Fitting a minibinder to the mixed surface of MlaB

How does a binder cover greasy side chains when charges surround them? This site on the MlaB component of an ABC-type transporter from Leeuwenhoekiella mixes hydrophobic, acidic and basic residues, and burying a charge without a partner costs energy. Our 80-residue minibinder meets it with its second and third helices. All structures and binding outcomes here are computed, not measured.

Target: MTLKFELDSDVLKLNGRFTEESIKLVEDLITAFLKSNSRIIVDLSFLNRIDVECIYFLEDLQTIQREQEKIILLRRVNNNRIFKAFKVLDLHTIFENS

Starting binder: MMSAEEILKKLIEVFIELVEMLQNPEEKDKEALEKVFDRAVDYDEKFEEKTTDEALEIIMKYILKGFREVVKEYLKKIKQ

Structure prediction before any mutation:
């Protein structure tokens, strides 16, 4: 509802509030893009809020990589509070190192 | 201003609340889960700002480990 997205080249930017209501939309966008592409970058830089379910959804994306020979990279959030949410769940290591 | 011990006690209260929510899963309380999770993040952040002894840090580590497991279990039950 309050999530806004932009796709620029192979970068899917998620802006605003990522709630469980948006999981299906985000999953469909990634799946559709990867039908014709080998890589997508999901950029979380401009998120203001993320639900716990969405954090686990992002973890599950790693399974898609192995099964489909596709690359899904997660770009770290700029919001320190959201990063701490990943840290509390011990999932802060799923982001690309760059 | 809260001490490290008081912050830890508050996080334990949050964990107990989550366990109680898991024991009564007939309601789909996604909003309650997010509220409980937000409080856990807040107290973890405040705890990290404190200088404390090794014993308290070890206790905090185990509480968060338990918290993560209960959060996962609760999400599984909500999806059912």
């Amino acid at each position: 509802m309050t999530l806004k997205f932009e796709l620029d080249s192979d970068v899917l930017k998620l802006n605003g509030r990522f709630t469980e209501e948006s999981i299906k939309l985000v999953e469909d966008l990634i799946t559709a893009f990867l039908k014709s592409n080998s890589r997508i970058i999901v950029d979380l830089s401009f998120l203001n809020r993320i639900d716990v379910e969405c954090i686990y959804f992002l973890e599950d994306l790693q399974t898609i990589q192995r099964e489909q020979e596709k690359i899904i990279l997660l770009r770290r959030v700029n919001n320190n509070r959201i990063f701490k949410a990943f840290k509390v769940l011990d999932l802060h290591t799923i982001f690309e190192n760059s | 201003m809260m001490s490290a011990e008081e912050i830890l006690k508050k996080l334990i209260e949050v964990f107990i609340e989550l366990v109680e929510m898991l024991q009564n899963p007939e309601e789909k309380d996604k909003e309650a889960l997010e509220k409980v999770f937000d409080r856990a993040v807040d107290y973890d952040e405040k705890f990290e700002e404190k200088t404390t002894d090794e014993a308290l840090e070890i206790i905090m580590k185990y509480i968060l480990k338990g918290f993560r497991e209960v959060v996962k279990e609760y999400l599984k039950k909500i999806k059912q």

Every edit is to the binder. Each variant is compared with the parent sequence, the best design up to that point.

1. Q: Does E34→N favour or disfavour binding? A: It favours predicted binding. On helix 2, E34 sits uncomfortably near the target's acidic D51. Asparagine keeps the hydrogen bond to the target's V52 backbone and adds one to E53, so relief from repulsion probably helps. N34 enters the parent sequence.

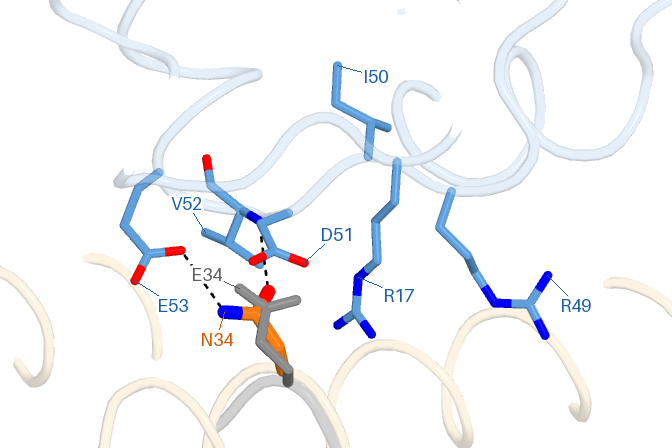
E34→N near target D51, V52 and E53, with the old side chain gray, the new one orange and target residues blue. Dashes in these pictures mark polar contacts in a single prediction; the text goes by what most predictions agree on, which may be fewer bonds.

2. Q: Keep, cut or indifferent on F37→M + E48→R? A: Cut; predicted binding worsens sharply. On helix 2, methionine retains most of phenylalanine's hydrophobic contacts but loses the target's I55. Arginine replaces salt bridges to the target's K84 and K87 with a positive charge beside K87. That repulsion is a plausible culprit, though neither edit is tested alone.

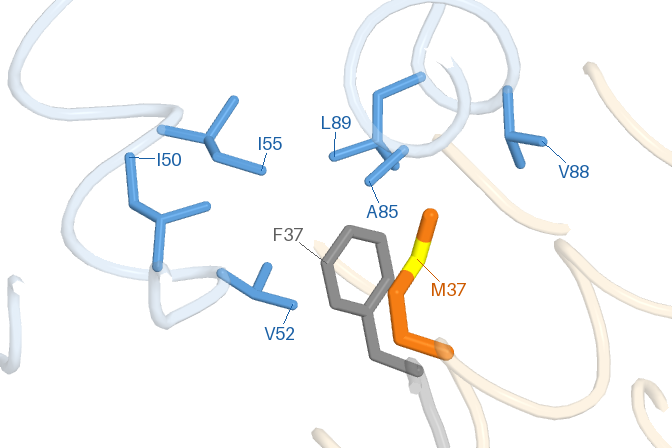
F37→M with target V52, I55, A85, V88 and L89.

3. Q: What is the net effect of R68→K? A: A net loss in predicted binding. From helix 3, arginine lies against the target's V88, L89 and D90. Lysine gains a salt bridge to D90 but leaves V88, suggesting that arginine's reach and broad tip matter beyond its charge. R68 stays.

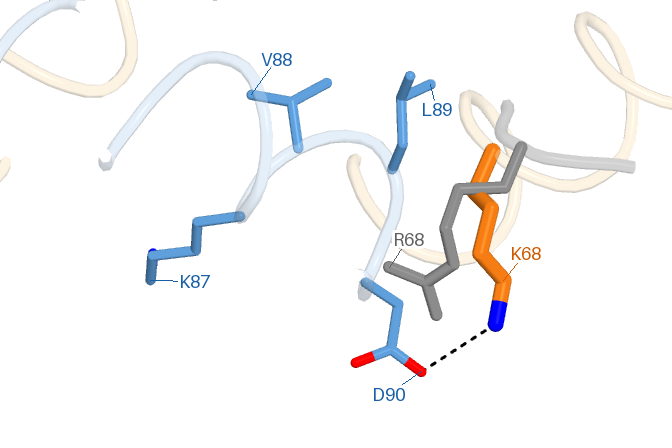
R68→K with target V88, L89 and D90.

4. Q: Any binding benefit from D44→L? A: No predicted benefit, and no harm. This helix 2 aspartate pairs with the target's K87 and touches V88. Leucine gives up the salt bridge and rests against K84, K87 and V88, apparently an even trade. The parent sequence stands.

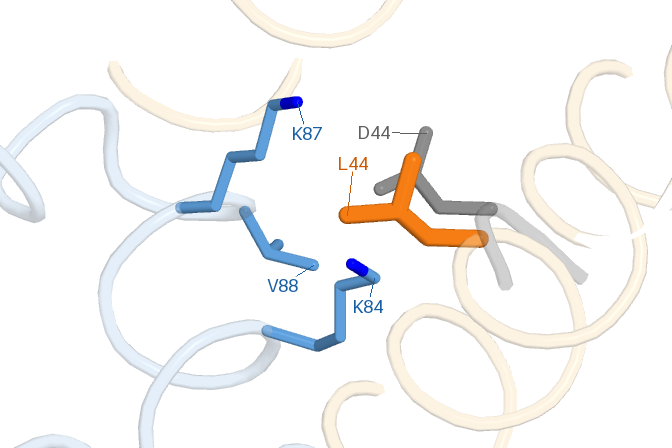
D44→L with target K84, K87 and V88.

5. Q: Does the E45→K variant bind more or less avidly? A: Less avidly, the prediction says. The helix 2 glutamate hydrogen-bonds to the target's N80, which lysine only grazes, and the binder's D44 loses its bridge to K87. A positive charge probably sits poorly near the target's R81 and K84. E45 stays.

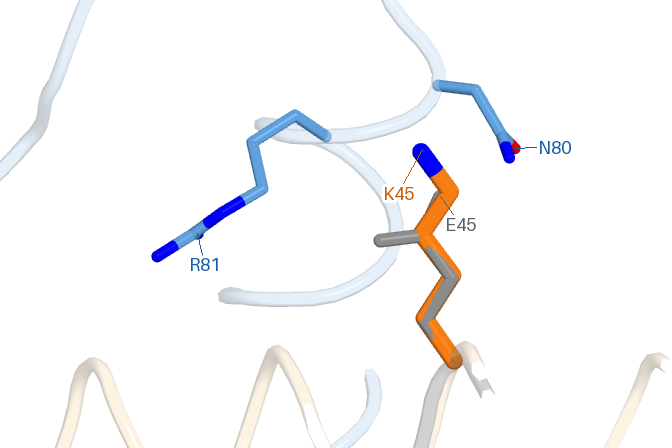
E45→K with target N80 and R81.

6. Q: Does E48→D + K72→E improve affinity? A: No, predicted affinity drops, and both edits are discarded. The shorter D48 still bridges to the target's K84 and K87, and position 72, on helix 3, still touches its Y56. These contacts don't explain the loss, although E72 does bring negative charge toward an acidic part of the target.

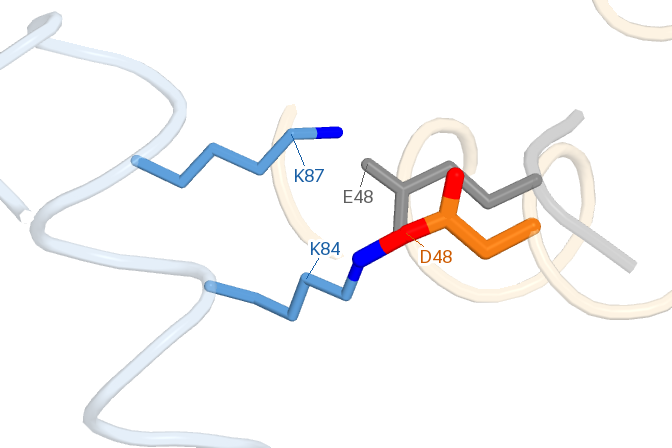
E48→D with target K84 and K87.

7. Q: Is binding favoured or disfavoured by F37→I + L64→N? A: Favoured, in the model. Isoleucine keeps only the target's V52 from phenylalanine's broad hydrophobic footprint. On helix 3, L64 hardly reaches the target's V88, whereas asparagine sits against it and hydrogen-bonds to its backbone. The binder's R68 also gains a backbone hydrogen bond with Y56. The new bonds may outweigh the lost surface, but credit belongs to the pair, and both join the parent sequence.

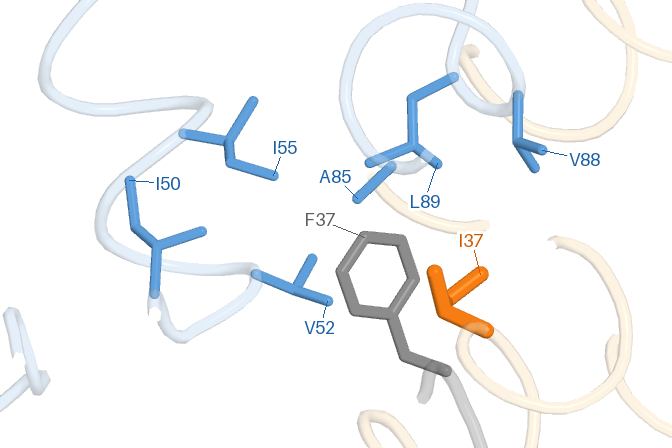
F37→I with target V52, I55, A85, V88 and L89.

8. Q: What's the call on E45→I + K72→R? A: Indifferent; predicted binding is flat. Isoleucine forfeits the bridge that E45 now makes to the target's R81. R72 stays on Y56 and gains a bridge to the target's E59, while the binder's R68 loses its own to that residue. The changes may cancel, and neither is kept.

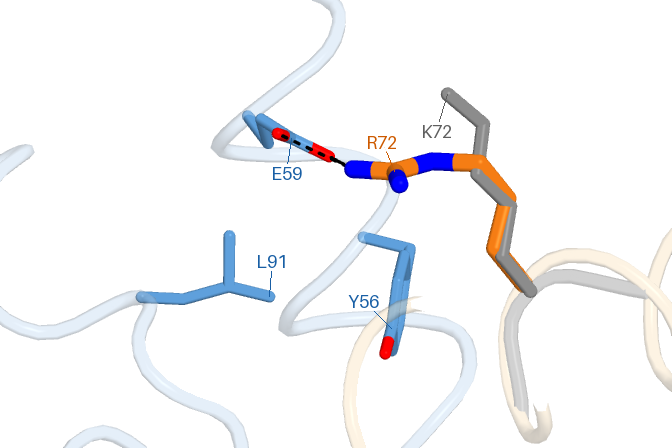
K72→R with target Y56, E59 and L91.

9. Q: What does L33→I + E48→Q do to binding overall? A: No net effect is predicted. On helix 2, isoleucine largely withdraws from the target's V52, and glutamine drops the bridges to K84 and K87. The binder may compensate, since N34 settles against V52, I37 reaches L89 and E45 pairs with K84. The parent sequence is unchanged.

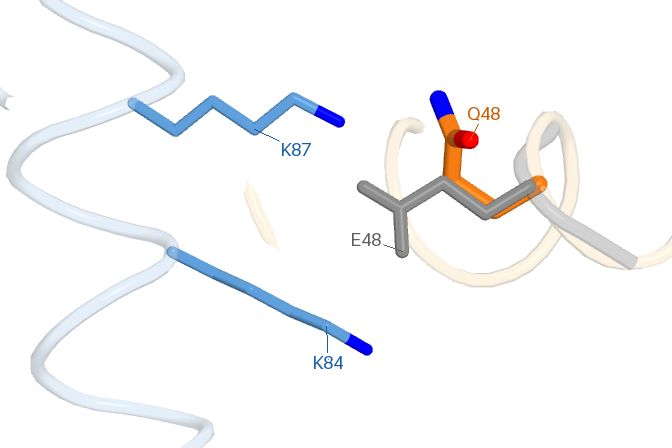
E48→Q with target K84 and K87.

10. Q: Is there any benefit from E45→R + R68→F? A: None; the pair is a major predicted liability and is dropped. The complex cannot be modelled reliably, so the new contacts are unknown. In the parent sequence, E45 pairs with the target's R81, and R68 with E59 and D90. Plausibly, arginine repels the basic patch while phenylalanine leaves those acids without a partner.

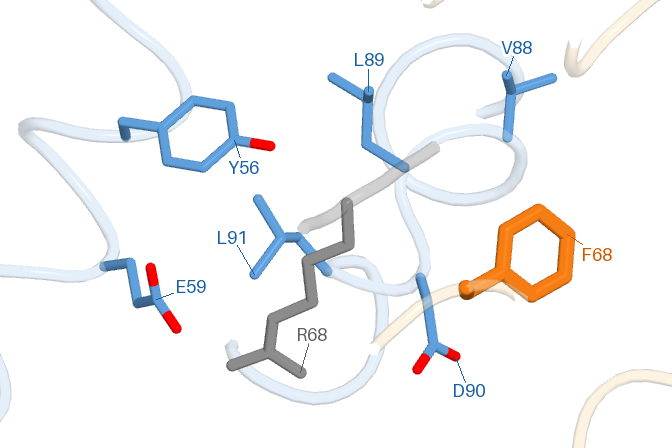
R68→F laid onto the parent sequence's pose, with target Y56, E59, D90 and L91.

11. Q: Is K30→R + R68→E the more or the less avid binder? A: Far less avid by prediction, again with no trustworthy placement on the target. On helix 2, K30 bridges to the target's E20, and arginine preserves that charge. E68 would put an acid where R68 meets the target's E59 and D90, making it the likelier cause, though unproven. Neither edit survives.

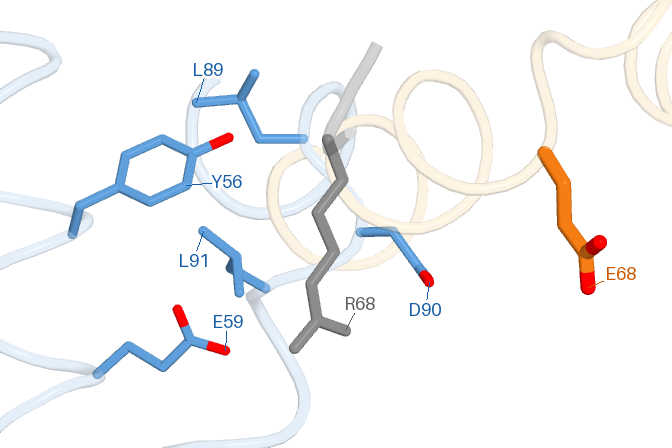
R68→E laid onto the parent sequence's pose, with target Y56, E59, D90 and L91.

12. Q: Does affinity improve with K65→E? A: No, predicted affinity is steady. This helix 3 edit turns a salt bridge with the target's D90 into a meeting of two acids. The contacts don't explain the tolerance, though water may screen the charges. K65 stays.

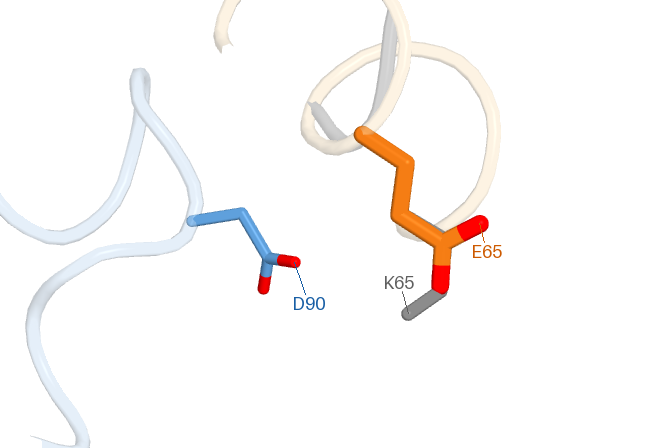
K65→E with target D90.

13. Q: Which way does D42→E + N64→S tip binding? A: Neither way, as modelled. On helix 2, D42 pairs with the target's R81, while the longer glutamate finds no lasting partner. Serine trades the bond to the target's V88 backbone for contact with D90. The binder's N34 gains contacts with D51, V52 and E53, perhaps covering the losses. Neither edit is adopted.

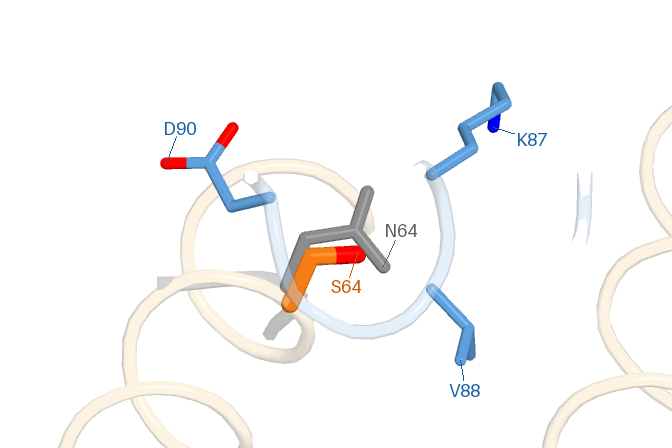
N64→S with target K87, V88 and D90.

14. Q: Keep or cut K30→G + L75→A, or does it matter? A: Cut; predicted binding worsens. K30 lies against the target's E20 and E53, bridging to the former, and L75 on helix 3 covers E53 and Y56. The small replacements merely brush E53. Lost surface is a likely cause, and glycine may also loosen the helix.

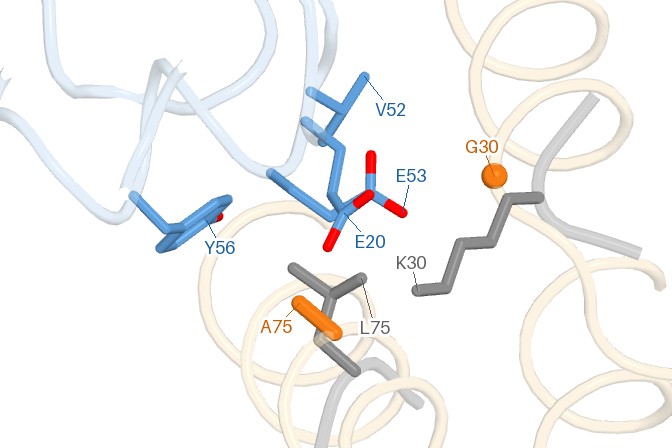
K30→G + L75→A with target E20, V52, E53 and Y56.

15. Q: What is the net result of A40→L + F67→Y? A: A large predicted loss, so both are rejected. Leucine on helix 2 presses against the target's V88, which alanine scarcely reaches. On helix 3, tyrosine loses most of phenylalanine's contact with V88, and the binder's N64 loses its bond to that residue's backbone. Crowding or a poorly accommodated hydroxyl could be responsible.

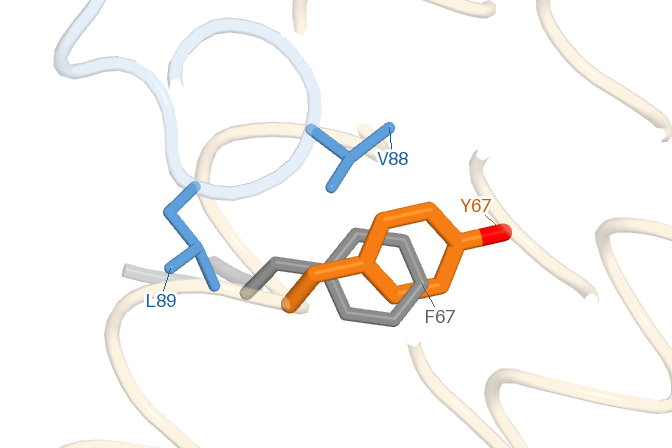
F67→Y with target V88 and L89.

16. Q: Any gain from A40→V? A: Neither gain nor harm is predicted. Valine reaches the target's V88, but the binder's F67 loses contact with it, so one hydrophobic contact seems simply to replace another. A40 stays.

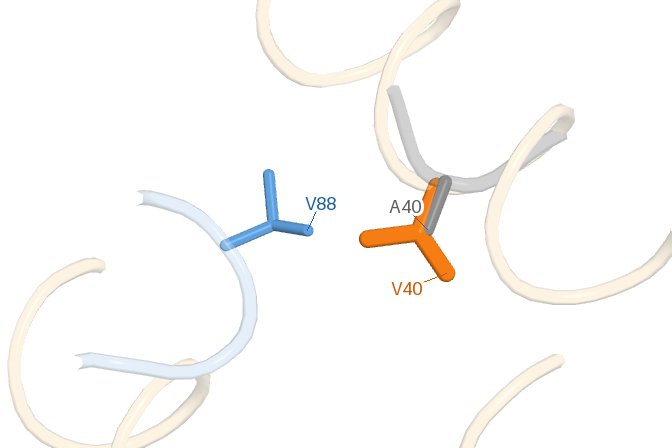
A40→V with target V88.

17. Q: Does K30→L + D44→L bind more or less avidly? A: More avidly, by prediction, and both edits are kept. L30 gives up the bridge to the target's E20 but still covers E20 and E53. L44 again trades the K87 bridge for contact with K84, K87 and V88, and the binder's N34 gains a hydrogen bond to R49. Leucine may suit the carbon stems of these charged target residues. D44→L alone was neutral, which hints at L30 or the combination, but that test used an earlier parent sequence.

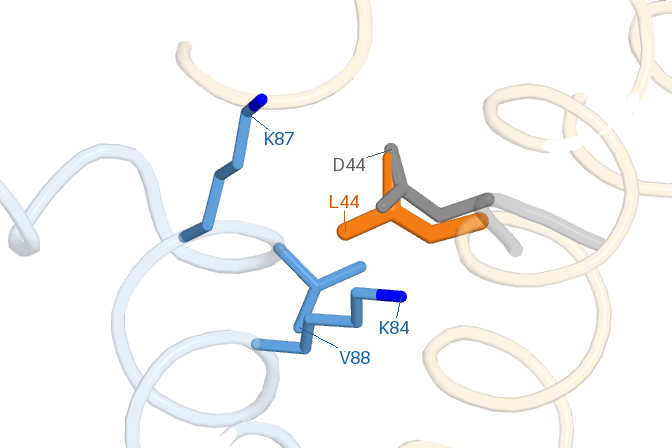
D44→L with target K84, K87 and V88.

The best design overall carries K30→L + E34→N + F37→I + D44→L + L64→N. Its interface is modelled with confidence, and it is predicted to bind far better than the start.

Final binder: MMSAEEILKKLIEVFIELVEMLQNPEEKDLEALNKVIDRAVDYLEKFEEKTTDEALEIIMKYINKGFREVVKEYLKKIKQ

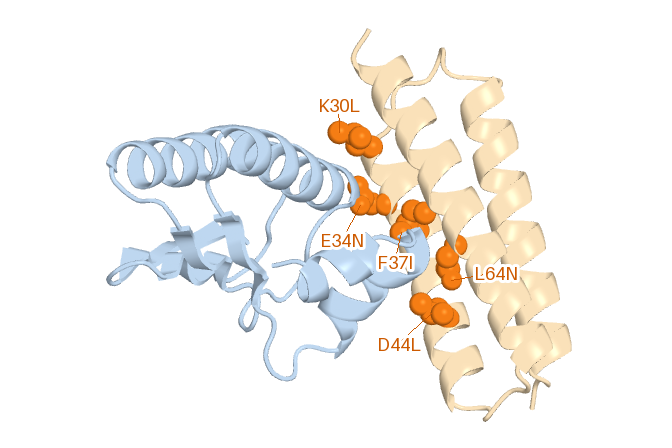
The final complex, with the target pale blue, the binder pale orange and side chains that differ from the start as orange spheres.

So what does this target want? On helix 2, the predictions favour a neutral hydrogen-bonding residue at 34, facing the target's D51, V52 and E53. They also favour hydrophobic side chains at 30, 37 and 44, against its E20 and E53, its V52, and its K84, K87 and V88 respectively, though those gains came in paired edits. The binder's V41 also meets R81, K84 and V88, while acids at 38, 42, 45 and 48 pair with the target's basic residues. Some of these bridges appear dispensable, but every variant with a positive charge at 45 or 48 fares worse.

On helix 3, the predictions favour arginine at 68, along the target's L89, D90 and L91, where even lysine falls short. Asparagine at 64 bonds to the target's V88 backbone, though serine is tolerated in one pairing, and the binder's V71, K72 and L75 cover Y56. On the evidence of paired edits, avoid shrinking 30 and 75 together, or adding bulk at 40 alongside tyrosine at 67.